# Substitutions in an antibody Fv modelled against YcfA

The starting design was an antibody Fv positioned on YcfA, a predicted RNA-binding protein of the HicA-like mRNA interferase family. All structures and binding effects described here were computed, not measured.

Target: MCIIDMKAREVKKMLEDAGFRLARIHGSHWIYEKKGFPPIPVPDHGGKDLKPGTLNRILKMAGLK

Starting design: VH: EVQLVQSGAEVKKPGASVKVSCKASGYTFLEHLVHWVRQAPGQGLEWIGGIYPEKDIKIYRRKFQGRVTMTADTSTSTVYMELSSLRSEDTAVYYCARKYDLSFDYWGQGTLVTVSS VL: DVQVTQSPSSLSASVGDRVTITCRSSQSLEDIFGDEALSWYLHKPGKAPQLLIYEVSDRASGVPDRFSGSGSGTDFTLTISSLQPEDFATYYCMQITYTPYTFGQGTKVEIK

Co-folded model of the target and the binder:
Amino acid sequence: MCIIDMKAREVKKMLEDAGFRLARIHGSHWIYEKKGFPPIPVPDHGGKDLKPGTLNRILKMAGLK
Amino acid sequence: EVQLVQSGAEVKKPGASVKVSCKASGYTFLEHLVHWVRQAPGQGLEWIGGIYPEKDIKIYRRKFQGRVTMTADTSTSTVYMELSSLRSEDTAVYYCARKYDLSFDYWGQGTLVTVSS
Amino acid sequence: DVQVTQSPSSLSASVGDRVTITCRSSQSLEDIFGDEALSWYLHKPGKAPQLLIYEVSDRASGVPDRFSGSGSGTDFTLTISSLQPEDFATYYCMQITYTPYTFGQGTKVEIK
């Protein structure tokens, strides 16, 4: 079952559980960091689900996919 | 209902500091940034900076760096903006606003700060 | 810094007129996810700014259908299809794709 519909809050929690921490905010992106990984931007869409392509890109950057 | 209620008007002399409060209600305070925007007489809107209360992360516009401090009190759901070394050109209405999604969806009523000798 | 420039600076119009305001940014507002964080606000003297449009074209809750937004990249438009008496105000675009956040200079819409 694909994770297709996730809100930014849910993605932020998934990143935190994986050992990333919120390092800074740039524009409308939350920037998460973990040693050995590139900085991971997460857009803040509030009450909307993240687009599937956006979610997939974040998960790949985090090594969760 | 989301509300942002700001402290009252201030009159200050050049060189002083001002601290404006913004009390939030009707939403999960820790989950959203609060930003500050000002409007000087006859001018447009100018972004000052913002704070993420959950992690105490702050972003300041470069021209205010060193003069502005933003803080949050999670027990009262209140953010503060302190501007030091005031000049006459700092006379403005100061607004707090909640960032939600890709916009500022709720704004405080504004706080007039007048800097005069 | 990304500059956004509004046009016109002011206009006079009658109730019922179609009004178009443009906002041009000094660089593309499309981020790495294809999102464009350009919003429009209405501001009346003595009142707080009011969100009208976010993400280029999405109307905020409670905003009448006569307000619409369009555009992409560097060029954006707010359209008021039939101006009403309560629409006489100053309008601002704002970009938040990049820090620092920047507003246009404002467009004052006055009754003719």

Numbering is sequential along each chain; binder residues are marked VH or VL, and unmarked residues belong to the target. CDR-H1 and CDR-H2 covered the hydrophobic strand residues L22, I25 and W30, while CDR-H3 lay along the loop at D44, H45 and G46. CDR-L1 spanned H29, P41, P43, K51 and the helix bearing R57. CDR-L2 reached K48, and CDR-L3 hydrogen-bonded to G27 and S28.

## 1. VH Y100D

VH Y100 in CDR-H3 rested against G46. With aspartate in its place, the interface was predicted to be far less stable, and the starting design was retained. The mutant could not be placed reliably on the target. A flat ring may suit the exposed backbone of a glycine better than a small, strongly hydrated carboxylate does.

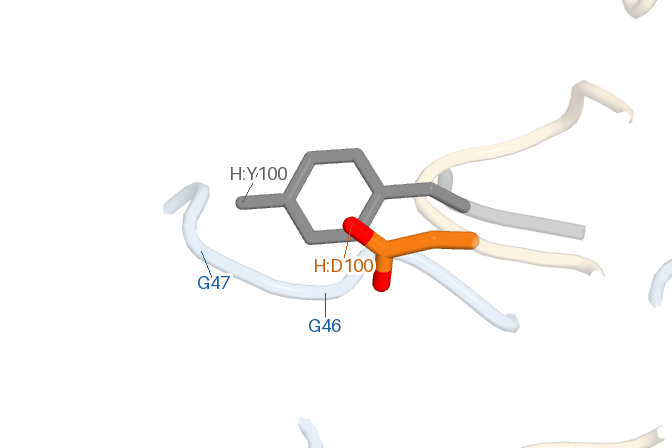
VH Y100D near G46 and G47, with the old side chain gray, the new one orange and target residues blue. These views use one predicted model apiece and draw its polar contacts as dashes; the description keeps to bonds found in a majority of the models.

## 2. VH L33V

VH L33 in CDR-H1 contacted I25 and W30. Given valine here, the binder was expected to bind better, and this mutant became the best design so far. Valine kept only the W30 contact, while VH K99 gained a hydrogen bond to the D44 backbone and VL I32 lost its packing against R57. The shorter side chain may have let neighbouring loops settle more favorably.

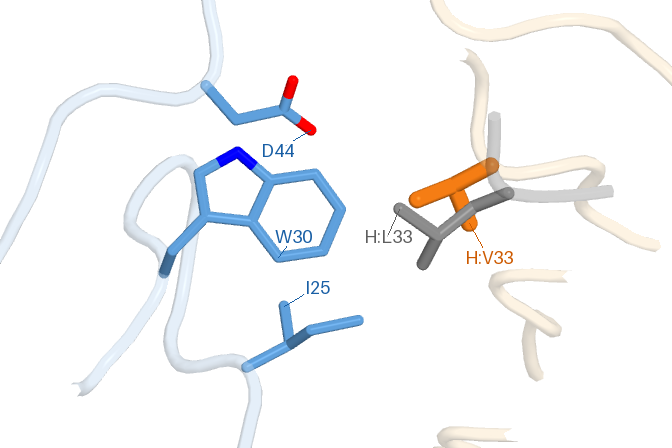
VH L33V with target residues I25, W30 and D44.

## 3. VH K99H

VH K99 in CDR-H3 touched S28, formed a salt bridge with D44 and hydrogen-bonded to that residue's backbone. Introducing histidine brought a decline in predicted binding, so lysine stayed. Histidine only grazed D44. Gains elsewhere, including a salt bridge from VL D58 to K48, apparently did not offset the lost contacts in this mutant.

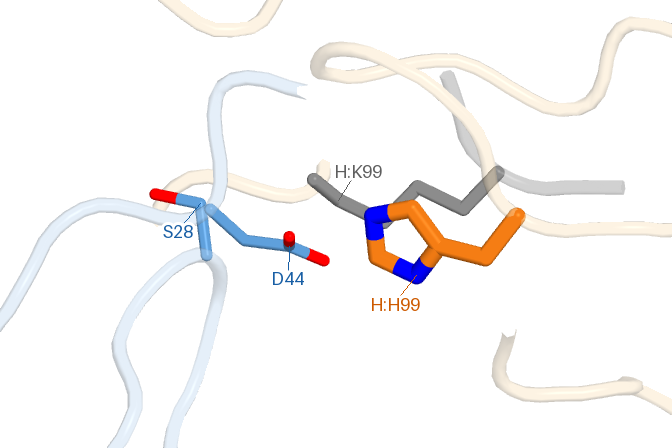
VH K99H with target residues S28 and D44.

## 4. VH L102S

VH L102 in CDR-H3 lay against H45. In the model, the serine mutant looked like a step backward and was set aside. Serine left H45 and barely reached S28 and D44, while VH K99 lost its S28 contact and its hydrogen bond to D44. The small polar side chain probably left this space underfilled.

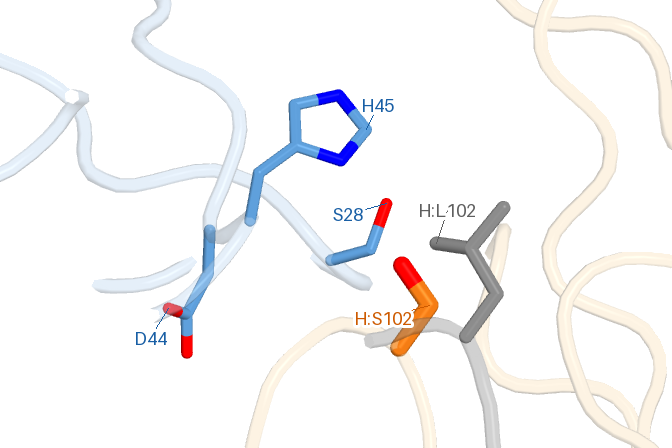
VH L102S with target residues S28, D44 and H45.

## 5. VH K99E/VL F33Y

VH K99 still engaged S28 and D44, and VL F33 in CDR-L1 sat among H29, P41, P43, T54, R57 and I58. The computed verdict on the glutamate and tyrosine pair was a large gain, and both joined VH L33V in the best design so far.

The tyrosine kept all the ring's contacts except I58 and added a hydrogen bond to the P41 backbone. The glutamate had no persistent target contact, but nearby VH Y100 bonded to the G47 backbone and VH L102 met S28. Either the new hydroxyl or an adjustment of CDR-H3 could have helped; neither substitution was tested alone.

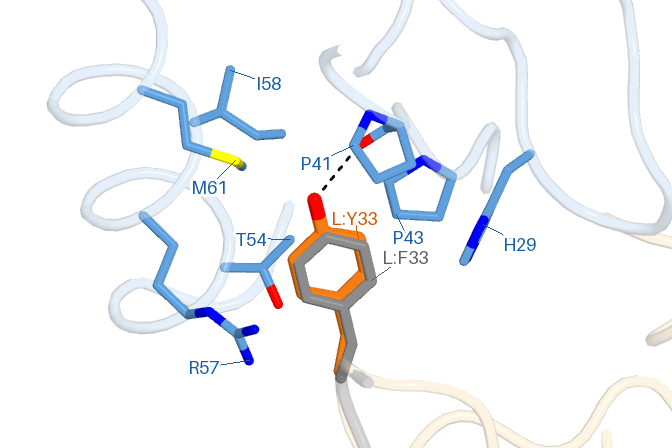
VL F33Y with target residues H29, P41, P43, T54, R57, I58 and M61.

## 6. VH D101Y/VL Y101R

VH D101 in CDR-H3 touched H45 and formed a salt bridge with K48, while VL Y101 in CDR-L3 packed against G27 and bonded to its backbone. With tyrosine and arginine, respectively, the binder was predicted to bind far more weakly than the best design so far, and both were dropped. The tyrosine lay against H45 and K48 without a salt bridge, and the arginine preserved both G27 interactions. These modest changes did not explain so large a loss.

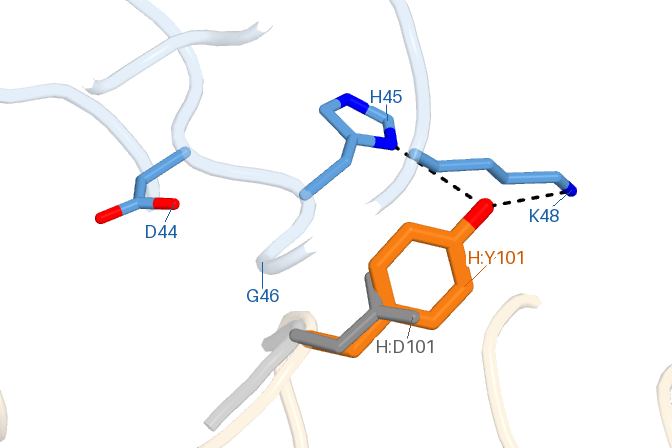
VH D101Y with target residues D44, H45, G46 and K48.

## 7. VL T97Q

VL T97 in CDR-L3 shared a main-chain hydrogen bond with S28. After substitution with glutamine, the modelled interface was less stable, so threonine was kept. Glutamine retained that bond and added another to S28, but VH D101 lost its salt bridge with K48. The extra bond may not have repaid the cost of ordering a longer, flexible side chain.

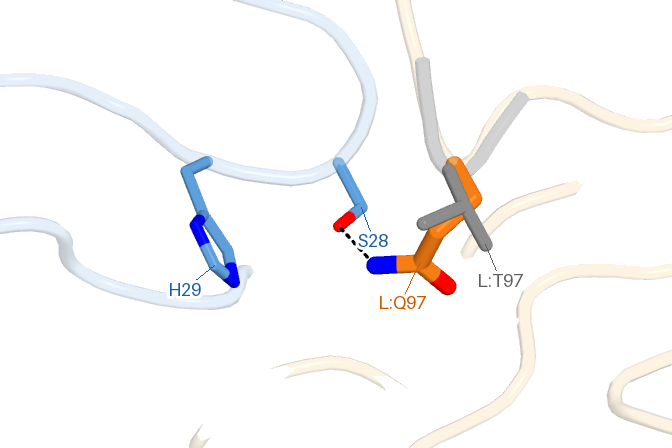
VL T97Q with target residues S28 and H29.

## 8. VL D35Y

VL D35 in CDR-L1 packed against H45, hydrogen-bonded to it and formed a salt bridge with K51. Given tyrosine, the binder was expected to bind far worse, and the mutant was discarded. The ring touched P43, H45 and K51 and bonded to the K51 backbone. Broader packing was apparently a poor exchange for a compact carboxylate that served both the histidine and the lysine.

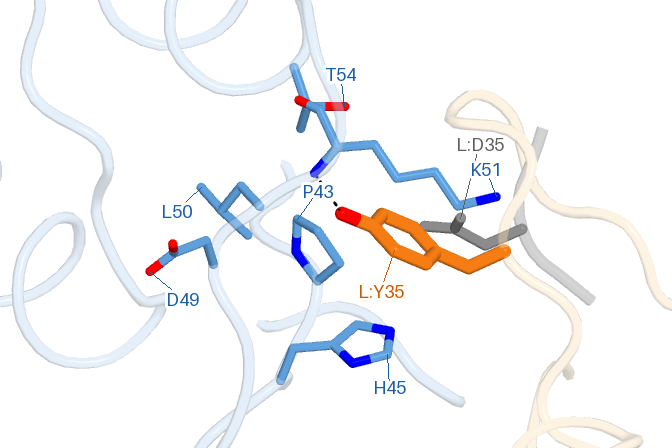
VL D35Y with target residues including P43, H45 and K51.

## 9. VL Y54I

VL Y54, a framework residue next to CDR-L2, made only glancing contact with K48. Introducing isoleucine improved predicted binding, and it was carried forward with VH L33V/K99E and VL F33Y. Isoleucine was just as marginal to K48, so the contacts offered no explanation.

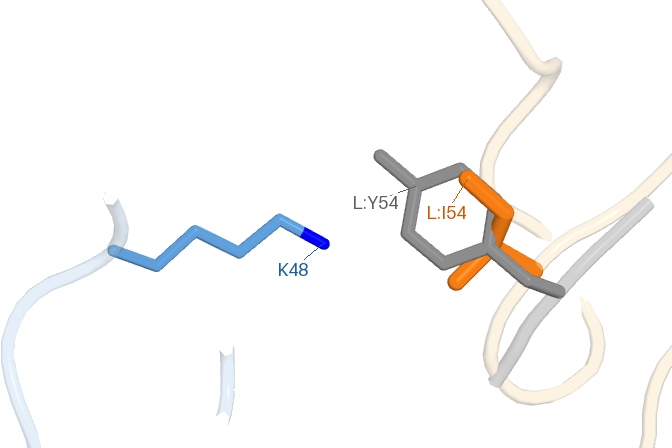
VL Y54I with target residue K48.

## 10. VH L102S

Serine was tried again at VH L102, which now rested on S28. The mutant looked like a large step backward in the prediction, and leucine stayed. Serine only skimmed S28, D44 and H45. Despite some gains nearby, VL T97 lost its main-chain bond with S28 and VL D35 its packing on H45, again suggesting that leucine's bulk supported the surrounding contacts.

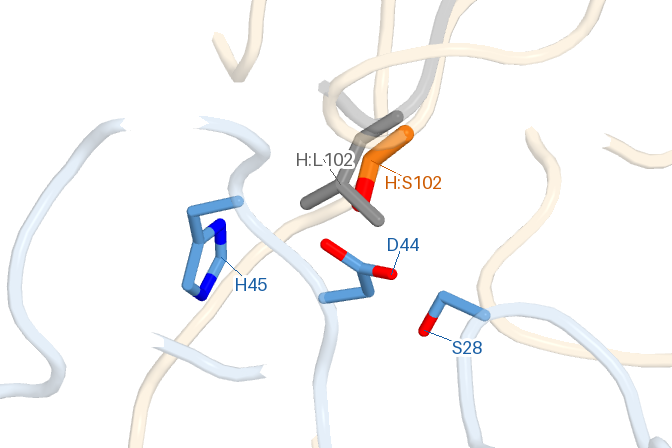
VH L102S beside target residues S28, D44 and H45.

## 11. VH L102Q/VL D35W

Glutamine replaced VH L102, which touched S28, and tryptophan replaced VL D35, the partner of H45 and K51. The computed verdict was a large loss, and neither was kept. Glutamine bonded to S28 and packed against it and H45. Tryptophan lay on H45 and K51 but gave up the hydrogen bond and salt bridge. This echoed VL D35Y, although either substitution could have contributed.

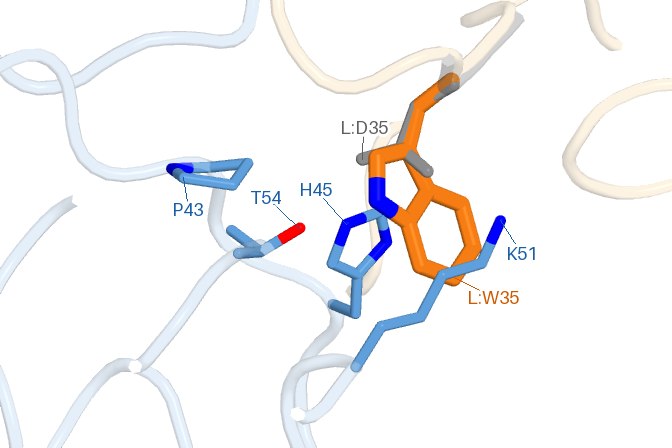
VL D35W with target residues P43, H45, K51 and T54.

## 12. VL T99E

VL T99 in CDR-L3 hydrogen-bonded to the G27 backbone. The glutamate mutant was predicted to bind about as strongly as the best design so far and was not adopted. A bond to G27 persisted and the added charge found no partner, which probably accounted for the lack of effect.

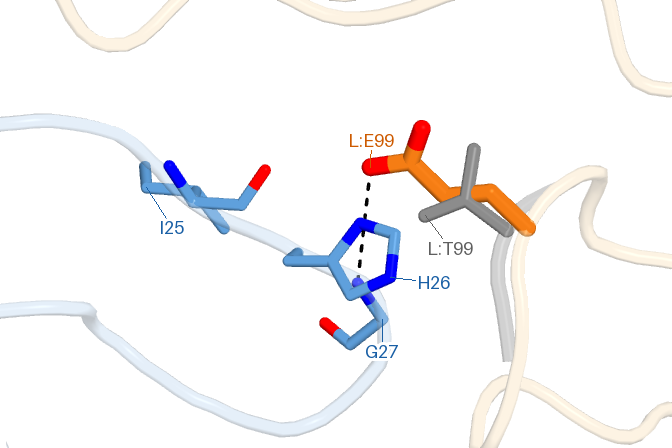
VL T99E with target residues I25, H26 and G27.

## 13. VL I32Q

VL I32 in CDR-L1 bonded to R57 through its own backbone. With glutamine, the modelled interface was far less stable, so isoleucine remained. Glutamine held no lasting contact, and neighbouring VL Y33 lost its bond to P41 and its packing on P43 and T54. The branched hydrophobic side chain may therefore have helped shape the loop that presented the tyrosine.

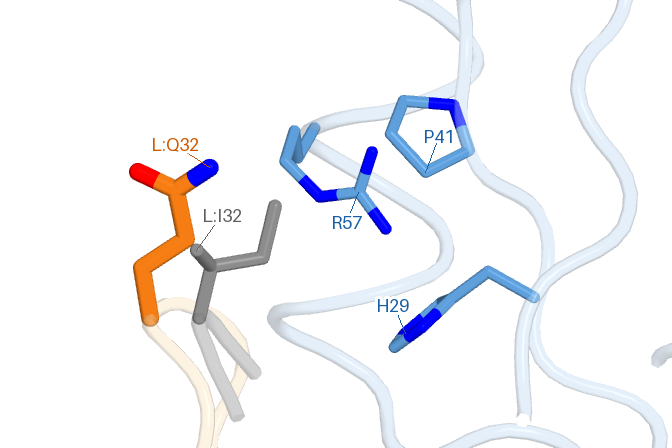
VL I32Q with target residues H29, P41 and R57.

## 14. VL I96H

VL I96 in CDR-L3 made a backbone-to-backbone hydrogen bond with S28. Given histidine, the binder was expected to bind much as before, and the substitution was not retained. The bond survived, presumably because it depended little on the side chain.

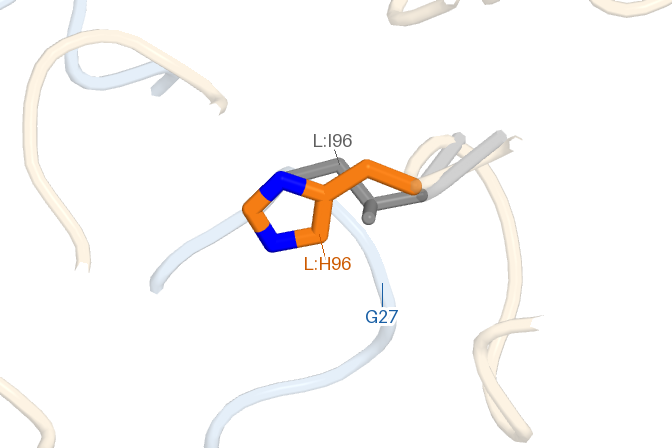
VL I96H with target residue G27.

## 15. VL E55R

VL E55 in CDR-L2 hydrogen-bonded to H45 and formed a salt bridge with K48. Introducing arginine lowered predicted binding, so glutamate was kept. Arginine made neither interaction and lay against the similarly charged K48, which also lost its salt bridge with VL D58. Disruption of this acidic patch around the lysine was the likely cause.

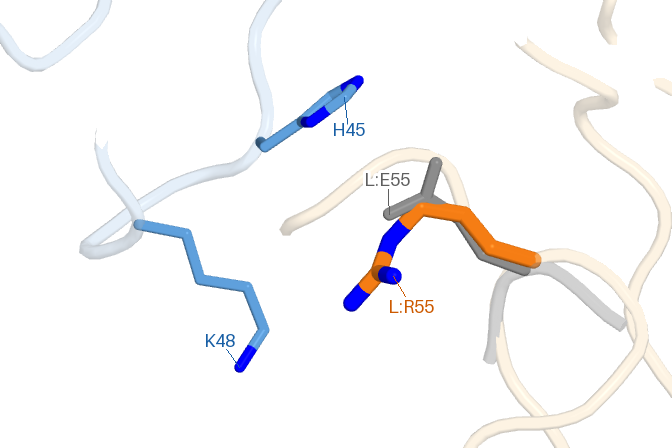
VL E55R with target residues H45 and K48.

## 16. VL Y98D

VL Y98 in CDR-L3 only brushed G27. The aspartate mutant looked essentially equivalent in the model and was not carried forward. Aspartate gained a hydrogen bond to H26 while VL T97 lost its main-chain bond with S28, and the two changes may have cancelled.

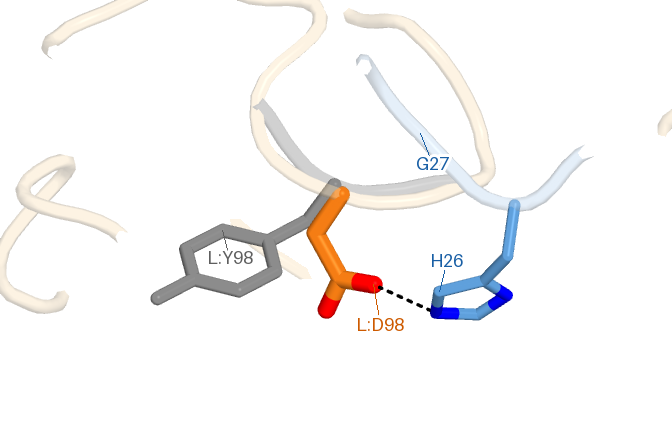
VL Y98D with target residues H26 and G27.

## 17. VH D101R

VH D101 packed against H45 and K48 and formed a salt bridge with the latter. The computed verdict on arginine was neutral, and aspartate stayed. Arginine kept both packing contacts while bringing positive charge near K48, so this salt bridge seemed dispensable. The loss in mutant 6 thus more plausibly arose from the tyrosine's shape or from VL Y101R.

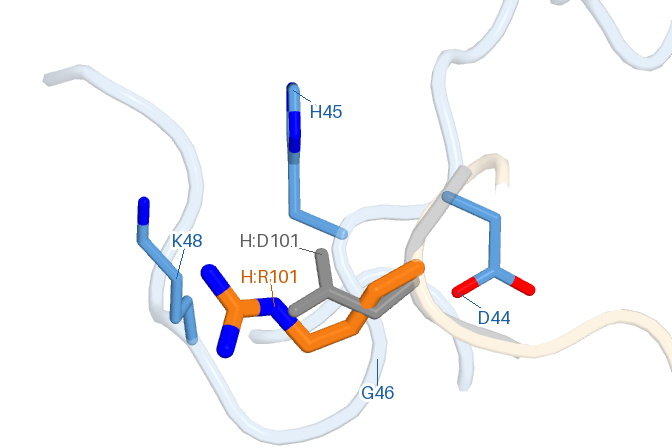
VH D101R with target residues D44, H45, G46 and K48.

## 18. VH E31W/VL I54Q

VH E31 in CDR-H1 formed a salt bridge with R9, and VL I54 scarcely reached K48. With tryptophan and glutamine, respectively, the binder was predicted to bind about as strongly as the best design so far, which was retained. Tryptophan packed against R9, and glutamine made no consistent contact. Ring packing may have stood in for the salt bridge, but opposing effects of the two substitutions could not be excluded.

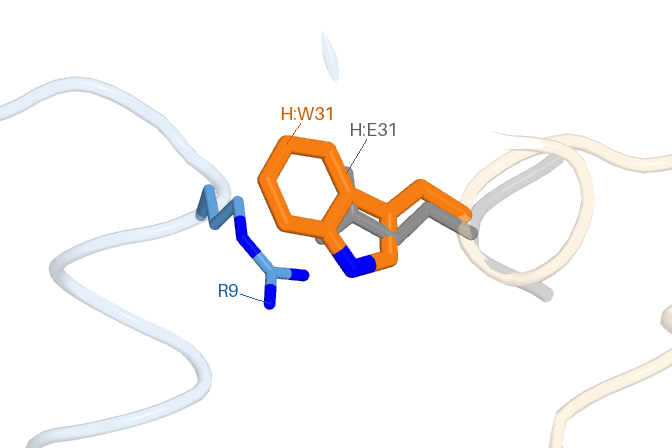
VH E31W with target residue R9.

## The final design and the target's preferences

The overall best design carried VH L33V/K99E and VL F33Y/Y54I. It was predicted to bind far better than the starting design, and its interface was modelled with confidence.

Final design: VH: EVQLVQSGAEVKKPGASVKVSCKASGYTFLEHVVHWVRQAPGQGLEWIGGIYPEKDIKIYRRKFQGRVTMTADTSTSTVYMELSSLRSEDTAVYYCAREYDLSFDYWGQGTLVTVSS VL: DVQVTQSPSSLSASVGDRVTITCRSSQSLEDIYGDEALSWYLHKPGKAPQLLIIEVSDRASGVPDRFSGSGSGTDFTLTISSLQPEDFATYYCMQITYTPYTFGQGTKVEIK

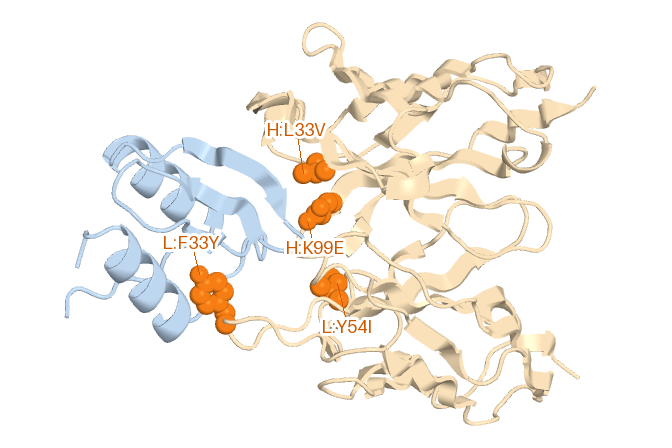
The final complex, with the target pale blue, the binder pale orange and the side chains that differ from the start as orange spheres.

The predictions favored a CDR-L1 with an aromatic ring against P41, P43 and the adjacent helix, supplied by VL Y33 and apparently supported by hydrophobic VL I32. Facing H45, K48 and K51, they favored the acidic side chains of VL D35 and VL E55. In CDR-H3, they favored the ring of VH Y100 over G46 and the nonpolar bulk of VH L102 beside S28. The smaller VH V33 suited W30, and VL I54 helped for no evident reason. VH K99E and VL F33Y were supported only as a pair.

CDR-L3 held G27 and S28 largely through backbone atoms and tolerated the substitutions tried at VL positions 96, 98 and 99, though not glutamine at VL 97. The predictions argued against small polar residues at VH 100 or VH 102, histidine at VH 99, glutamine at VL 32, bulky aromatics at VL 35, positive charge at VL 55, and the VH D101Y/VL Y101R pair. Added hydrogen bonds or packing were no guarantee of better predicted binding, particularly where existing contacts were lost in exchange.